The target is a DUF3168 domain-containing protein from Acidipropionibacterium.

Target sequence: MSCDISTLLIHVLPGMVGCPVDTEIPDTRPEGRFLRIVDAGGPGIRDWVLDQVQVTWEASSTISAADADELALHVRDVFSKLSGTQQDGQWICDVTCTRPRWFPDENRIPRYAGSATILMQNI

Starting minibinder sequence: NLALKSLALNTMMNATPGMRKILGKNPSQKEIDDLVDKVMKVIYDLWEKILKGVSEKDKKDVRKFLKEMEKIARRVLAKLQNQ

Folding the sequences together gives this model.
Amino acid sequence: MSCDISTLLIHVLPGMVGCPVDTEIPDTRPEGRFLRIVDAGGPGIRDWVLDQVQVTWEASSTISAADADELALHVRDVFSKLSGTQQDGQWICDVTCTRPRWFPDENRIPRYAGSATILMQNI
Amino acid sequence: NLALKSLALNTMMNATPGMRKILGKNPSQKEIDDLVDKVMKVIYDLWEKILKGVSEKDKKDVRKFLKEMEKIARRVLAKLQNQ
């Protein structure tokens, strides 16, 4: 029985990235940094005991484009450091991240986006 | 077969924190490879005993899975090189 990756990341990531993390942008957008996580599916279960999950993420900041870029680089580092760790009783076997890309918000909030491929324990 | 792969996954994942602690910061590729080789030799020797009495098909499947997990462990430990 595997945990929903979005639930796990929302629980684990705020303490590591130092900003609010959620799958949805709140009605009242937080001032400063915000990290949005989206479960993008992925190829699924491998060898029954492993699950390969694709996640996209969006790192934004109301302060400046440079601050959003700094958050995005930090997010990438945090994802990499999850590799070979156990989080909420689930082994995260490996995490591979793409390089962040400028992805402006339709509301003019500076934002960078990336993706992570997470290989994790299914059982 | 499923139980064996679950055990193999846990074997490999439980070994990873210990190897990370031994290697410390910015290990050389040789240090990583030497340590992984030593640990995997112990793991493979142990698993040949565990696989006694298991069908040849299941032995091949588990051995392949252990090799896959070894590659993952090397990749995870290589991430220490940029710290």
């Amino acid at each position: 029985m595997s945990c929903d990756i979005s639930t796990l990341l929302i629980h684990v990531l705020p303490g590591m990235v130092g900003c609010p993390v959620d799958t949805e942008i709140p009605d009242t957008r937080p001032e400063g940094r915000f990290l949005r996580i989206v479960d993008a599916g992925g190829p699924g279960i491998r060898d029954w005991v492993l699950d390969q999950v694709q996640v996209t993420w969006e790192a934004s900041s109301t302060i400046s484009a440079a601050d959003a870029d700094e958050l995005a680089l930090h997010v990438r580092d945090v994802f990499s450091k999850l590799s070979g760790t156990q989080q909420d009783g689930q082994w995260i076997c490996d995490v591979t991240c793409t390089r962040p890309r400028w992805f402006p918000d339709e509301n003019r909030i500076p934002r960078y986006a990336g993706s992570a491929t997470i290989l994790m324990q299914n059982i | 077969n499923l139980a064996l792969k679950s055990l193999a996954l846990n074997t490999m994942m439980n070994a990873t924190p210990g190897m990370r602690k031994i290697l410390g910061k910015n290990p050389s590729q040789k240090e990583i490879d030497d340590l992984v080789d030593k640990v995997m030799k112990v793991i493979y020797d142990l698993w040949e005993k565990i696989l006694k009495g298991v069908s040849e098909k299941d032995k091949k499947d588990v051995r392949k899975f252990l090799k896959e997990m070894e590659k993952i462990a090397r990749r995870v430990l290589a991430k220490l090189q940029n710290q």

Every structure here, and every verdict on whether a mutation helps, hurts or leaves binding alone, is computed rather than measured.

The first design, Arg75→Glu/Val76→Ala, is predicted to weaken binding. In the starting binder's third helix, Arg75 forms a salt bridge with target Asp94, and Val76 rests against target Ser83 and Asp94. The mutant cannot be placed reliably on the target. Setting one carboxylate beside another and shrinking a hydrophobic neighbour could each be costly, but their effects are not separated. The starting sequence remains the running best.

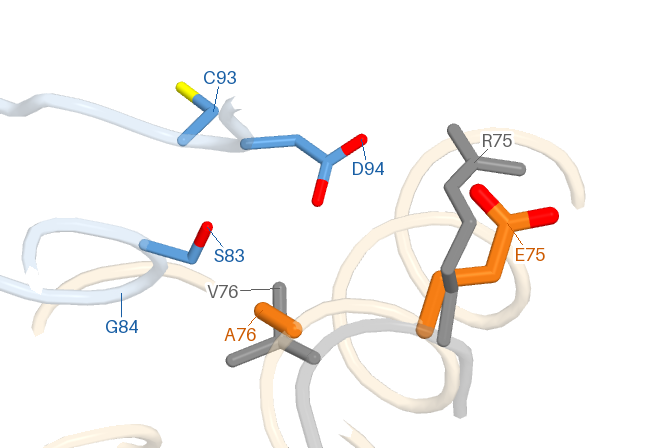
Arg75→Glu/Val76→Ala beside target Ser83, Gly84, Cys93 and Asp94, with old side chains in gray, new ones in orange and target residues in blue. Only one of the repeated predictions is pictured each time, with dashes for its possible hydrogen bonds; the description keeps to bonds found in a majority of the models.

Lys52→Glu leaves predicted binding about where it was. This binder loop position makes no lasting contact with the target as either lysine or glutamate, which probably explains why reversing its charge matters so little. The mutation is not kept.

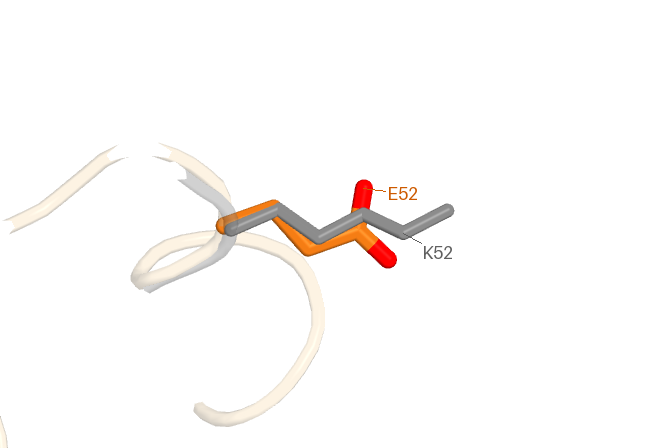
Lys52→Glu, with no target residue near enough to draw.

Met13→Tyr/Asp34→Lys underperforms in silico and is dropped. Met13, in the binder's first helix, lies against target Gly84, Trp91 and Cys93, whereas Asp34, in the second helix, has no stable partner on the target. No trustworthy bound arrangement emerges for the mutant. A rigid aromatic ring may fit poorly where flexible methionine sits, although the charge reversal at position 34 could also contribute.

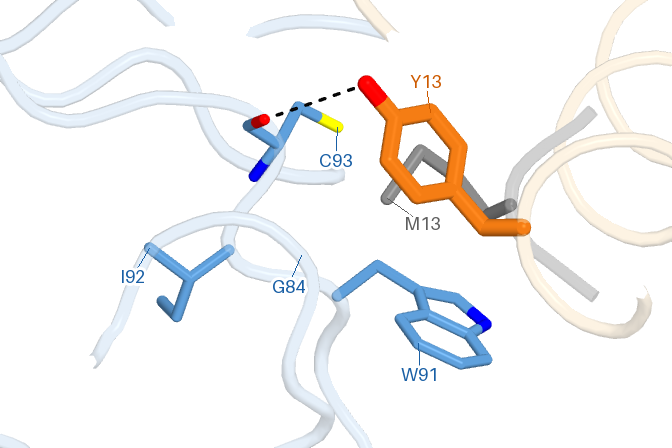
Met13→Tyr among target Gly84, Trp91, Ile92 and Cys93.

With Arg20→Lys, expected affinity is essentially unchanged. Arginine reaches from the binder's first helix to hydrogen-bond with the backbone of target Ser83 and Gly84. Lysine keeps the bond to Ser83 but not to Gly84, and binder Ile72 loses touch with target Cys93. The shorter cation seems an adequate substitute, but the running best keeps its arginine.

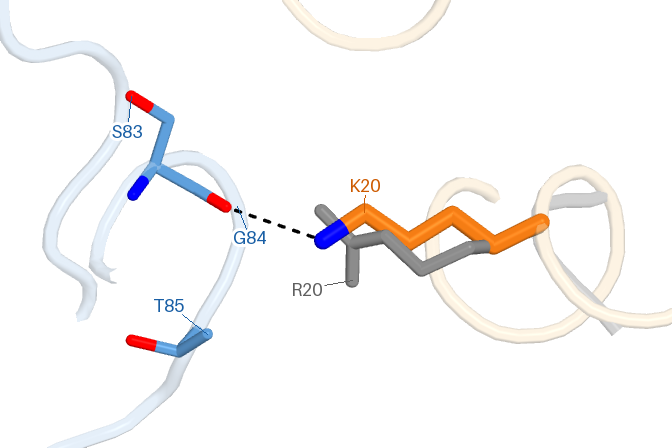
Arg20→Lys next to target Ser83, Gly84 and Thr85.

Ser6→Ile/Pro17→Met, both in the first helix, is predicted to strengthen binding. Position 6 only grazes target Val49 before and after. Pro17 scarcely reaches target Trp91, but methionine settles against it, and binder Asn14 now does too. Meanwhile, binder Leu2 and Ile72 lose contact with target Trp48 and Cys93, respectively. Better coverage of the Trp91 ring is a plausible cause, and removing a proline may steady the helix, though neither mutation is tested alone. The pair enters the running best.

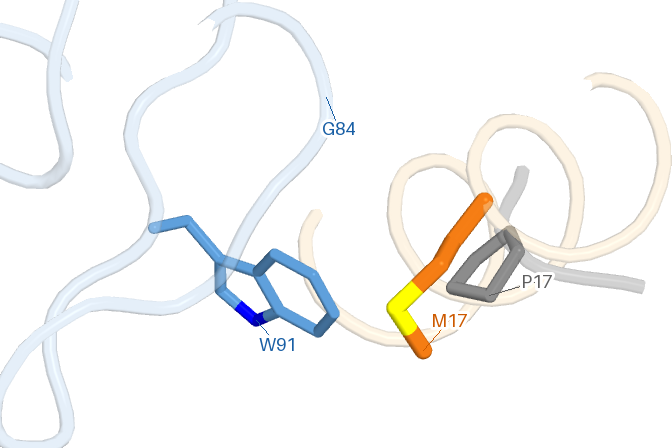
Pro17→Met beside target Gly84 and Trp91.

Arg20→Lys, now made on this new background, outperforms the running best in silico and is carried forward. Both side chains hydrogen-bond to the backbone of target Ser83 and lie against target Gly84, so the contacts do not explain the gain. The same mutation was neutral on the starting sequence, which suggests that its value depends on the rest of the binder.

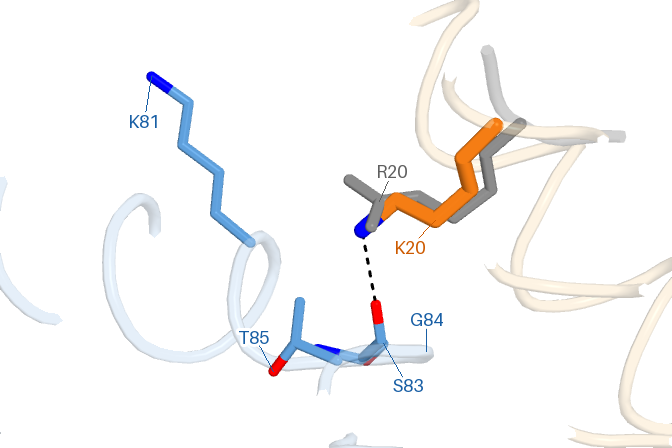
Arg20→Lys with target Lys81, Ser83, Gly84 and Thr85.

Lys52→Glu also returns on the updated binder, and makes no appreciable difference to predicted binding. Neither residue engages the target steadily from this loop, so Lys52 stays.

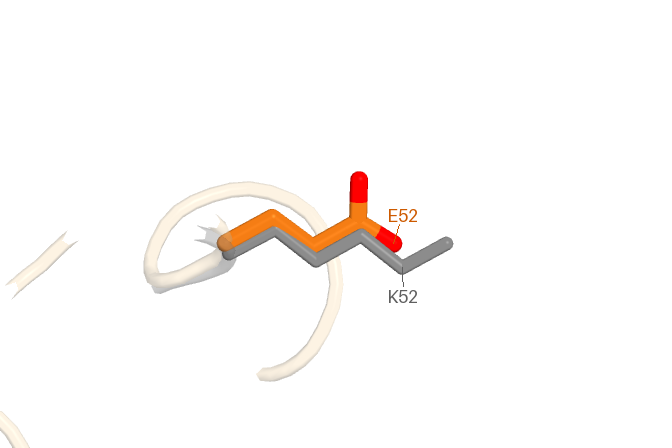
Lys52→Glu in the binder loop, with no target residue within drawing range.

Gln29→Lys performs on a par with the running best in silico and is set aside. The position belongs to the binder's second helix, where neither the neutral amide nor the added positive charge finds a consistent partner on the target.

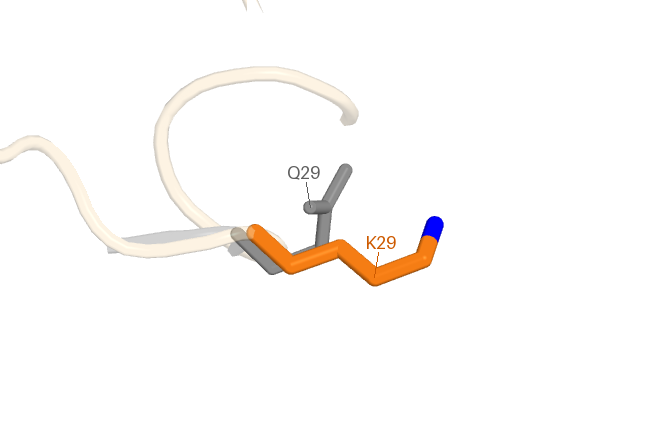
Gln29→Lys, shown without target residues because none is close.

Phe65→Tyr is expected to reduce affinity. From the binder's third helix, phenylalanine presses against target Asp47, Val49 and Leu50. Tyrosine retains only Leu50, and the salt bridge from binder Lys5 to target Asp47 disappears as well. The added hydroxyl may be hard to accommodate against this largely nonpolar patch, displacing the ring. Phe65 is retained.

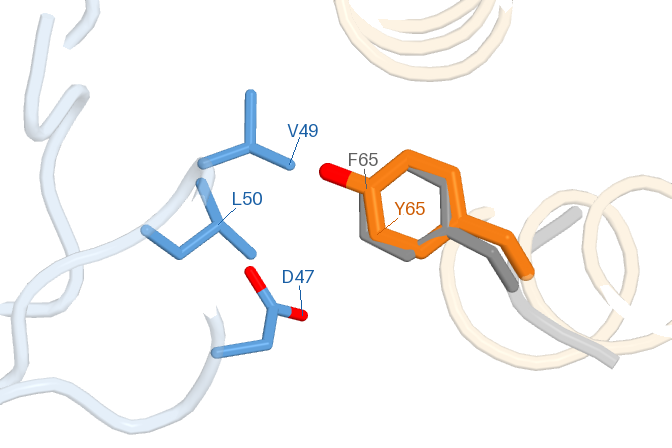
Phe65→Tyr beside target Asp47, Val49 and Leu50.

At the same position, Phe65→Ile is predicted to weaken binding and is not adopted. Isoleucine holds no steady contact with the target. Binder Lys64 takes over from Lys5 in pairing with target Asp47, binder Glu68 no longer sits close to that aspartate, and binder Met69 meets target Cys93, yet these shifts apparently do not compensate. Together with the tyrosine result, this suggests that the site needs both the reach and the nonpolar character of a phenyl ring.

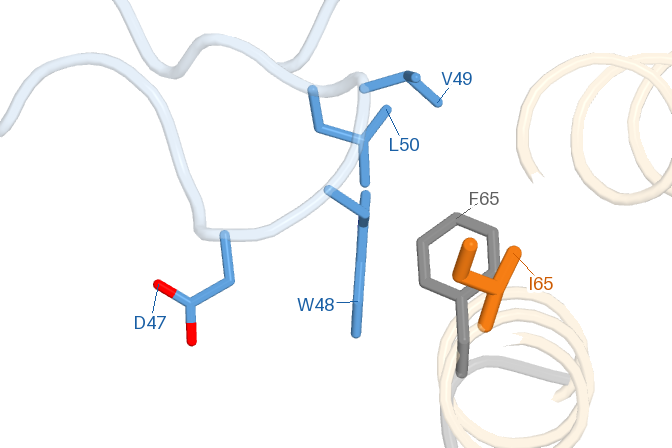
Phe65→Ile with target Asp47, Trp48, Val49 and Leu50.

Gln29→Lys/Ser55→Asp is expected neither to help nor to hurt. The new charges fall in the binder's second helix and a loop, at positions without persistent target contacts before or after. Neither mutation is carried forward.

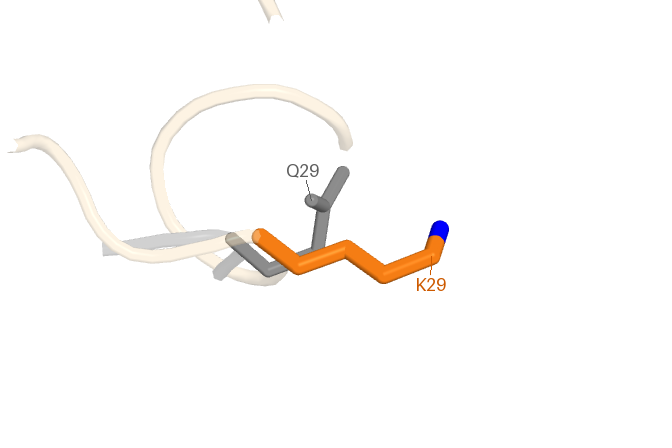
Gln29→Lys, with no target residue close enough to appear.

For Val76→Ile, the prediction is a large loss of affinity. Binder Val76 touches target Ser83 and Asp94, while isoleucine touches Ser83, Gly84 and Cys93. Binder Ile72 gains contact with target Cys93, but binder Leu9 loses target Val49 and binder Lys20 loses target Gly84. Because one extra carbon on the third helix disturbs contacts made by the first, the likely reading is a tight site where added bulk shifts the whole binder. Valine stays.

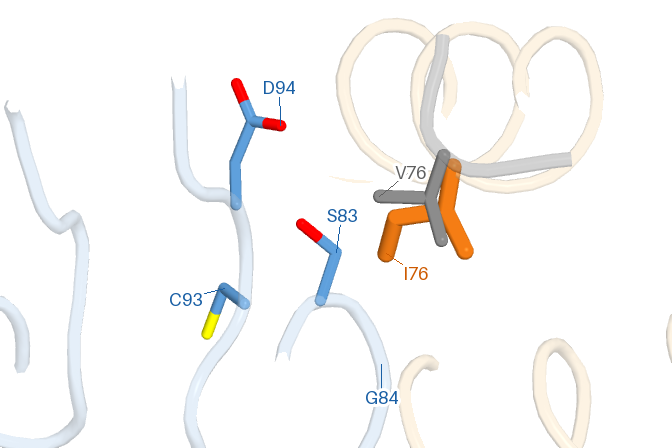
Val76→Ile among target Ser83, Gly84, Cys93 and Asp94.

Ile72→Phe underperforms by a wide margin in silico and is discarded. Both residues reach target Leu119 from the binder's third helix, so the contacts offer no explanation. The larger, flat ring may simply suit the space less well than a branched aliphatic chain, but that is conjecture.

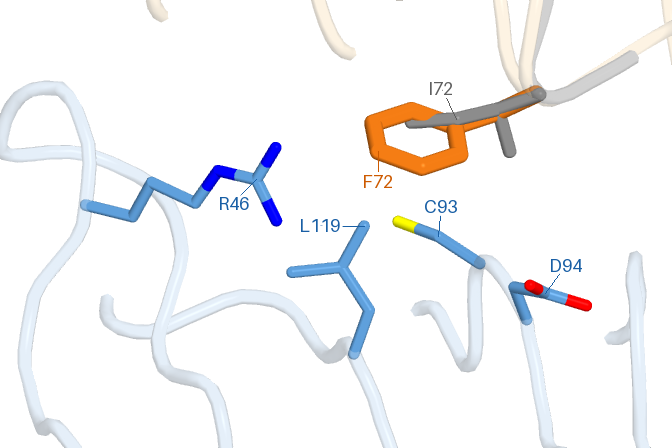
Ile72→Phe with target Arg46, Cys93, Asp94 and Leu119.

Predicted binding holds roughly level with Ala3→Pro/Trp47→Phe. These binder positions, in the first and second helices, have no sustained contact with the target in either form. Proline is often tolerated in a helix's first turn, and phenylalanine preserves aromatic character, which may be why the pair passes without a clear cost. The running best is unchanged.

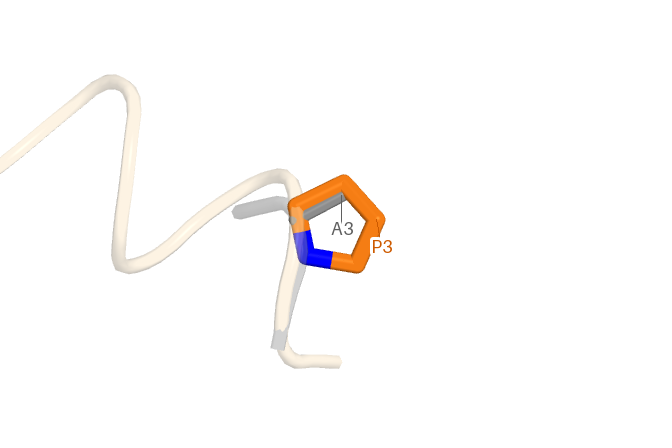
Ala3→Pro, with no target residue nearby to show.

Leu2→Met/Lys5→Arg roughly matches the running best in silico and is not kept. As the running best is now modelled, binder Leu2 lies against target Trp48, and methionine does likewise. Arginine reproduces lysine's salt bridge to target Asp47 and its contact with target Val49. These conservative swaps early in the first helix appear to offer the target nothing new.

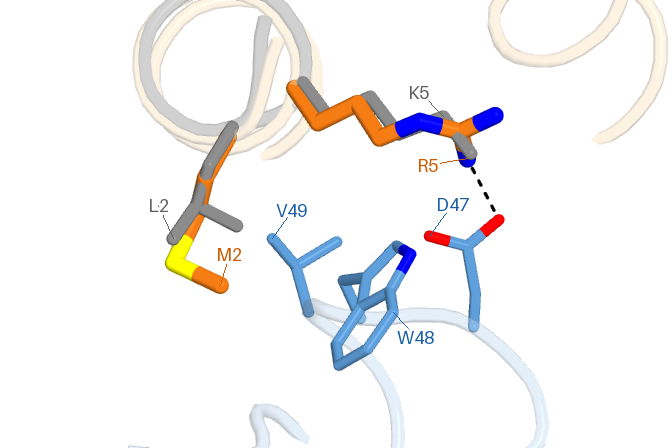
Leu2→Met/Lys5→Arg beside target Asp47, Trp48 and Val49.

Glu68→Ala has little effect on expected affinity. This third-helix glutamate pairs with target Arg46 in the starting complex, but in the running best it sits near the like charge of target Asp47. Alanine removes that juxtaposition and makes no stable contact of its own. Relieving the repulsion alone seems to be worth little, and the mutation is left out.

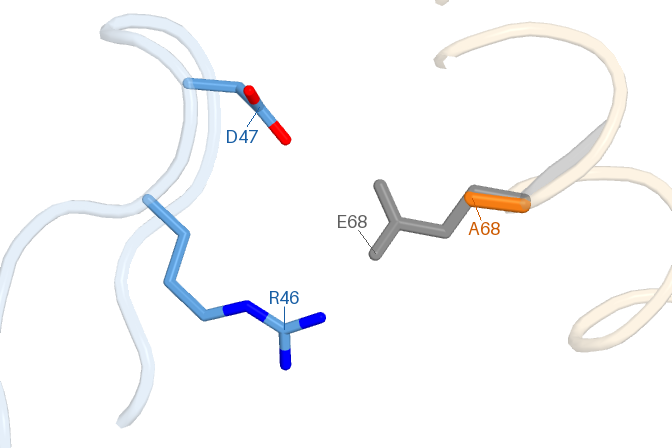
Glu68→Ala near target Arg46 and Asp47.

Leu2→Phe/Lys20→Glu is expected to hurt badly and is rejected. Phenylalanine extends binder position 2 from target Trp48 onto Val49 and Ile123, while binder Ile6 and Ile72 gain contacts with target Val49 and Cys93, respectively. Glutamate, however, loses Lys20's backbone hydrogen bond to target Ser83 and its contact with Gly84. A carboxylate cannot donate a hydrogen bond to a backbone carbonyl, making position 20 the likelier cause, though the paired design cannot establish that.

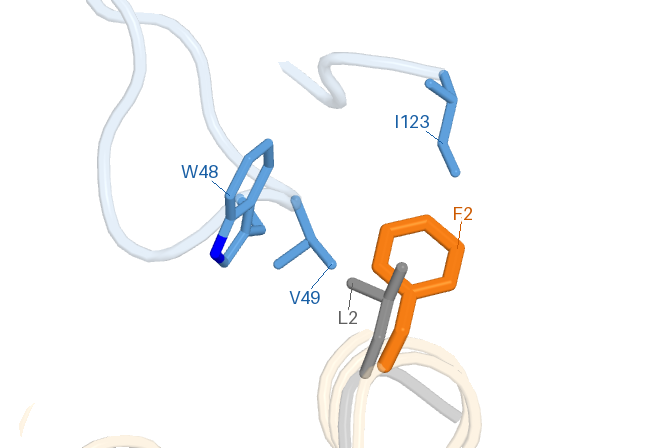
Leu2→Phe with target Trp48, Val49 and Ile123.

Asn10→Ile is predicted to weaken binding sharply. Asparagine, in the binder's first helix, hydrogen-bonds to target Trp91, whereas isoleucine has no polar side-chain group and makes no lasting contact in its place. That bond probably helps position the helix against the tryptophan, a role that extra hydrophobicity does not fill. Asn10 remains.

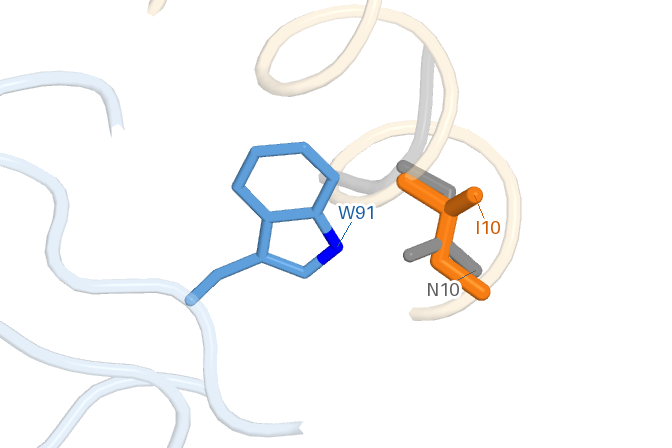
Asn10→Ile beside target Trp91.

Glu68→Lys is expected to enhance affinity and joins the running best. Where glutamate puts a like charge beside target Asp47, lysine forms a salt bridge with it. The surroundings adjust: binder Lys5 gives up its own bridge to Asp47 and, along with binder Ala8, meets target Trp48. Binder Leu9 exchanges target Leu50 for Trp91, and binder Phe65 leaves Asp47. Since alanine here is neutral, the benefit probably comes from the new ion pair and the accompanying repacking more than from removing the acid.

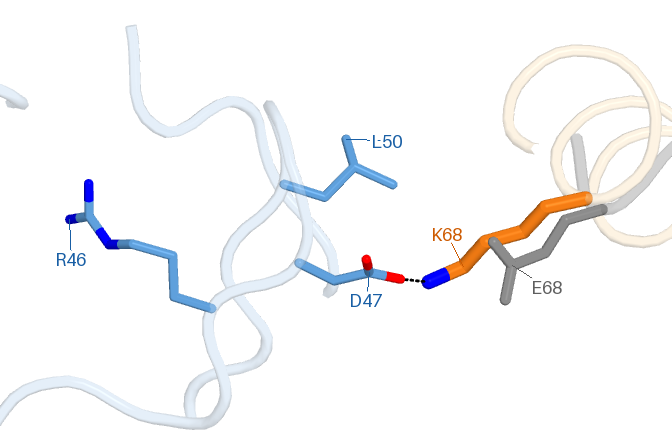
Glu68→Lys with target Arg46, Asp47 and Leu50.

The best design overall carries Ser6→Ile/Pro17→Met/Arg20→Lys/Glu68→Lys. It far outperforms the starting binder in silico, and its interface is predicted with confidence.

Final sequence: NLALKILALNTMMNATMGMKKILGKNPSQKEIDDLVDKVMKVIYDLWEKILKGVSEKDKKDVRKFLKKMEKIARRVLAKLQNQ

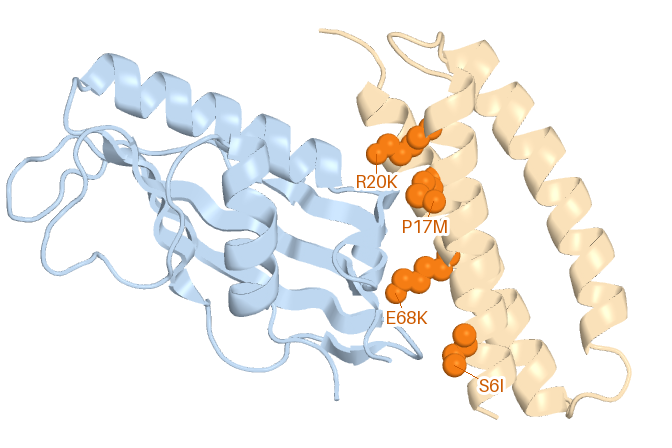
The whole final complex, with the target in pale blue, the binder in pale orange and the side chains that differ from the start as orange spheres.

The predictions favor a binder that engages this target through its first and third helices. On the first, target Trp91 is best served by nonpolar side chains at binder positions 9, 13 and 17, supported by Asn14, and by a hydrogen bond from Asn10. Binder position 20 favors a positively charged donor for the target backbone around Ser83, with lysine preferred once Ile6 and Met17 are present.

On the third helix, the predictions favor phenylalanine at position 65 against target Trp48, Val49 and Leu50, and lysine at 68 opposite target Asp47. Binder Ile72 and Val76 are best left at their present size, facing target Leu119 and target Ser83 and Asp94, respectively. Binder Arg75 and Lys79 supply positive charge to Asp94, although Arg75 is changed only in a pair and Lys79 is never varied.

The changes predicted to be worth avoiding are extra bulk at binder positions 72 and 76, tyrosine or isoleucine at 65, and loss of the hydrogen-bonding side chain at 10. Acids at 20 or 75, alanine at 76 and tyrosine at 13 are also suspect, on the weaker evidence of paired mutations. The mutations tried at binder positions 3, 29, 47, 52 and 55, none of which engages the target, leave predicted binding much as it is.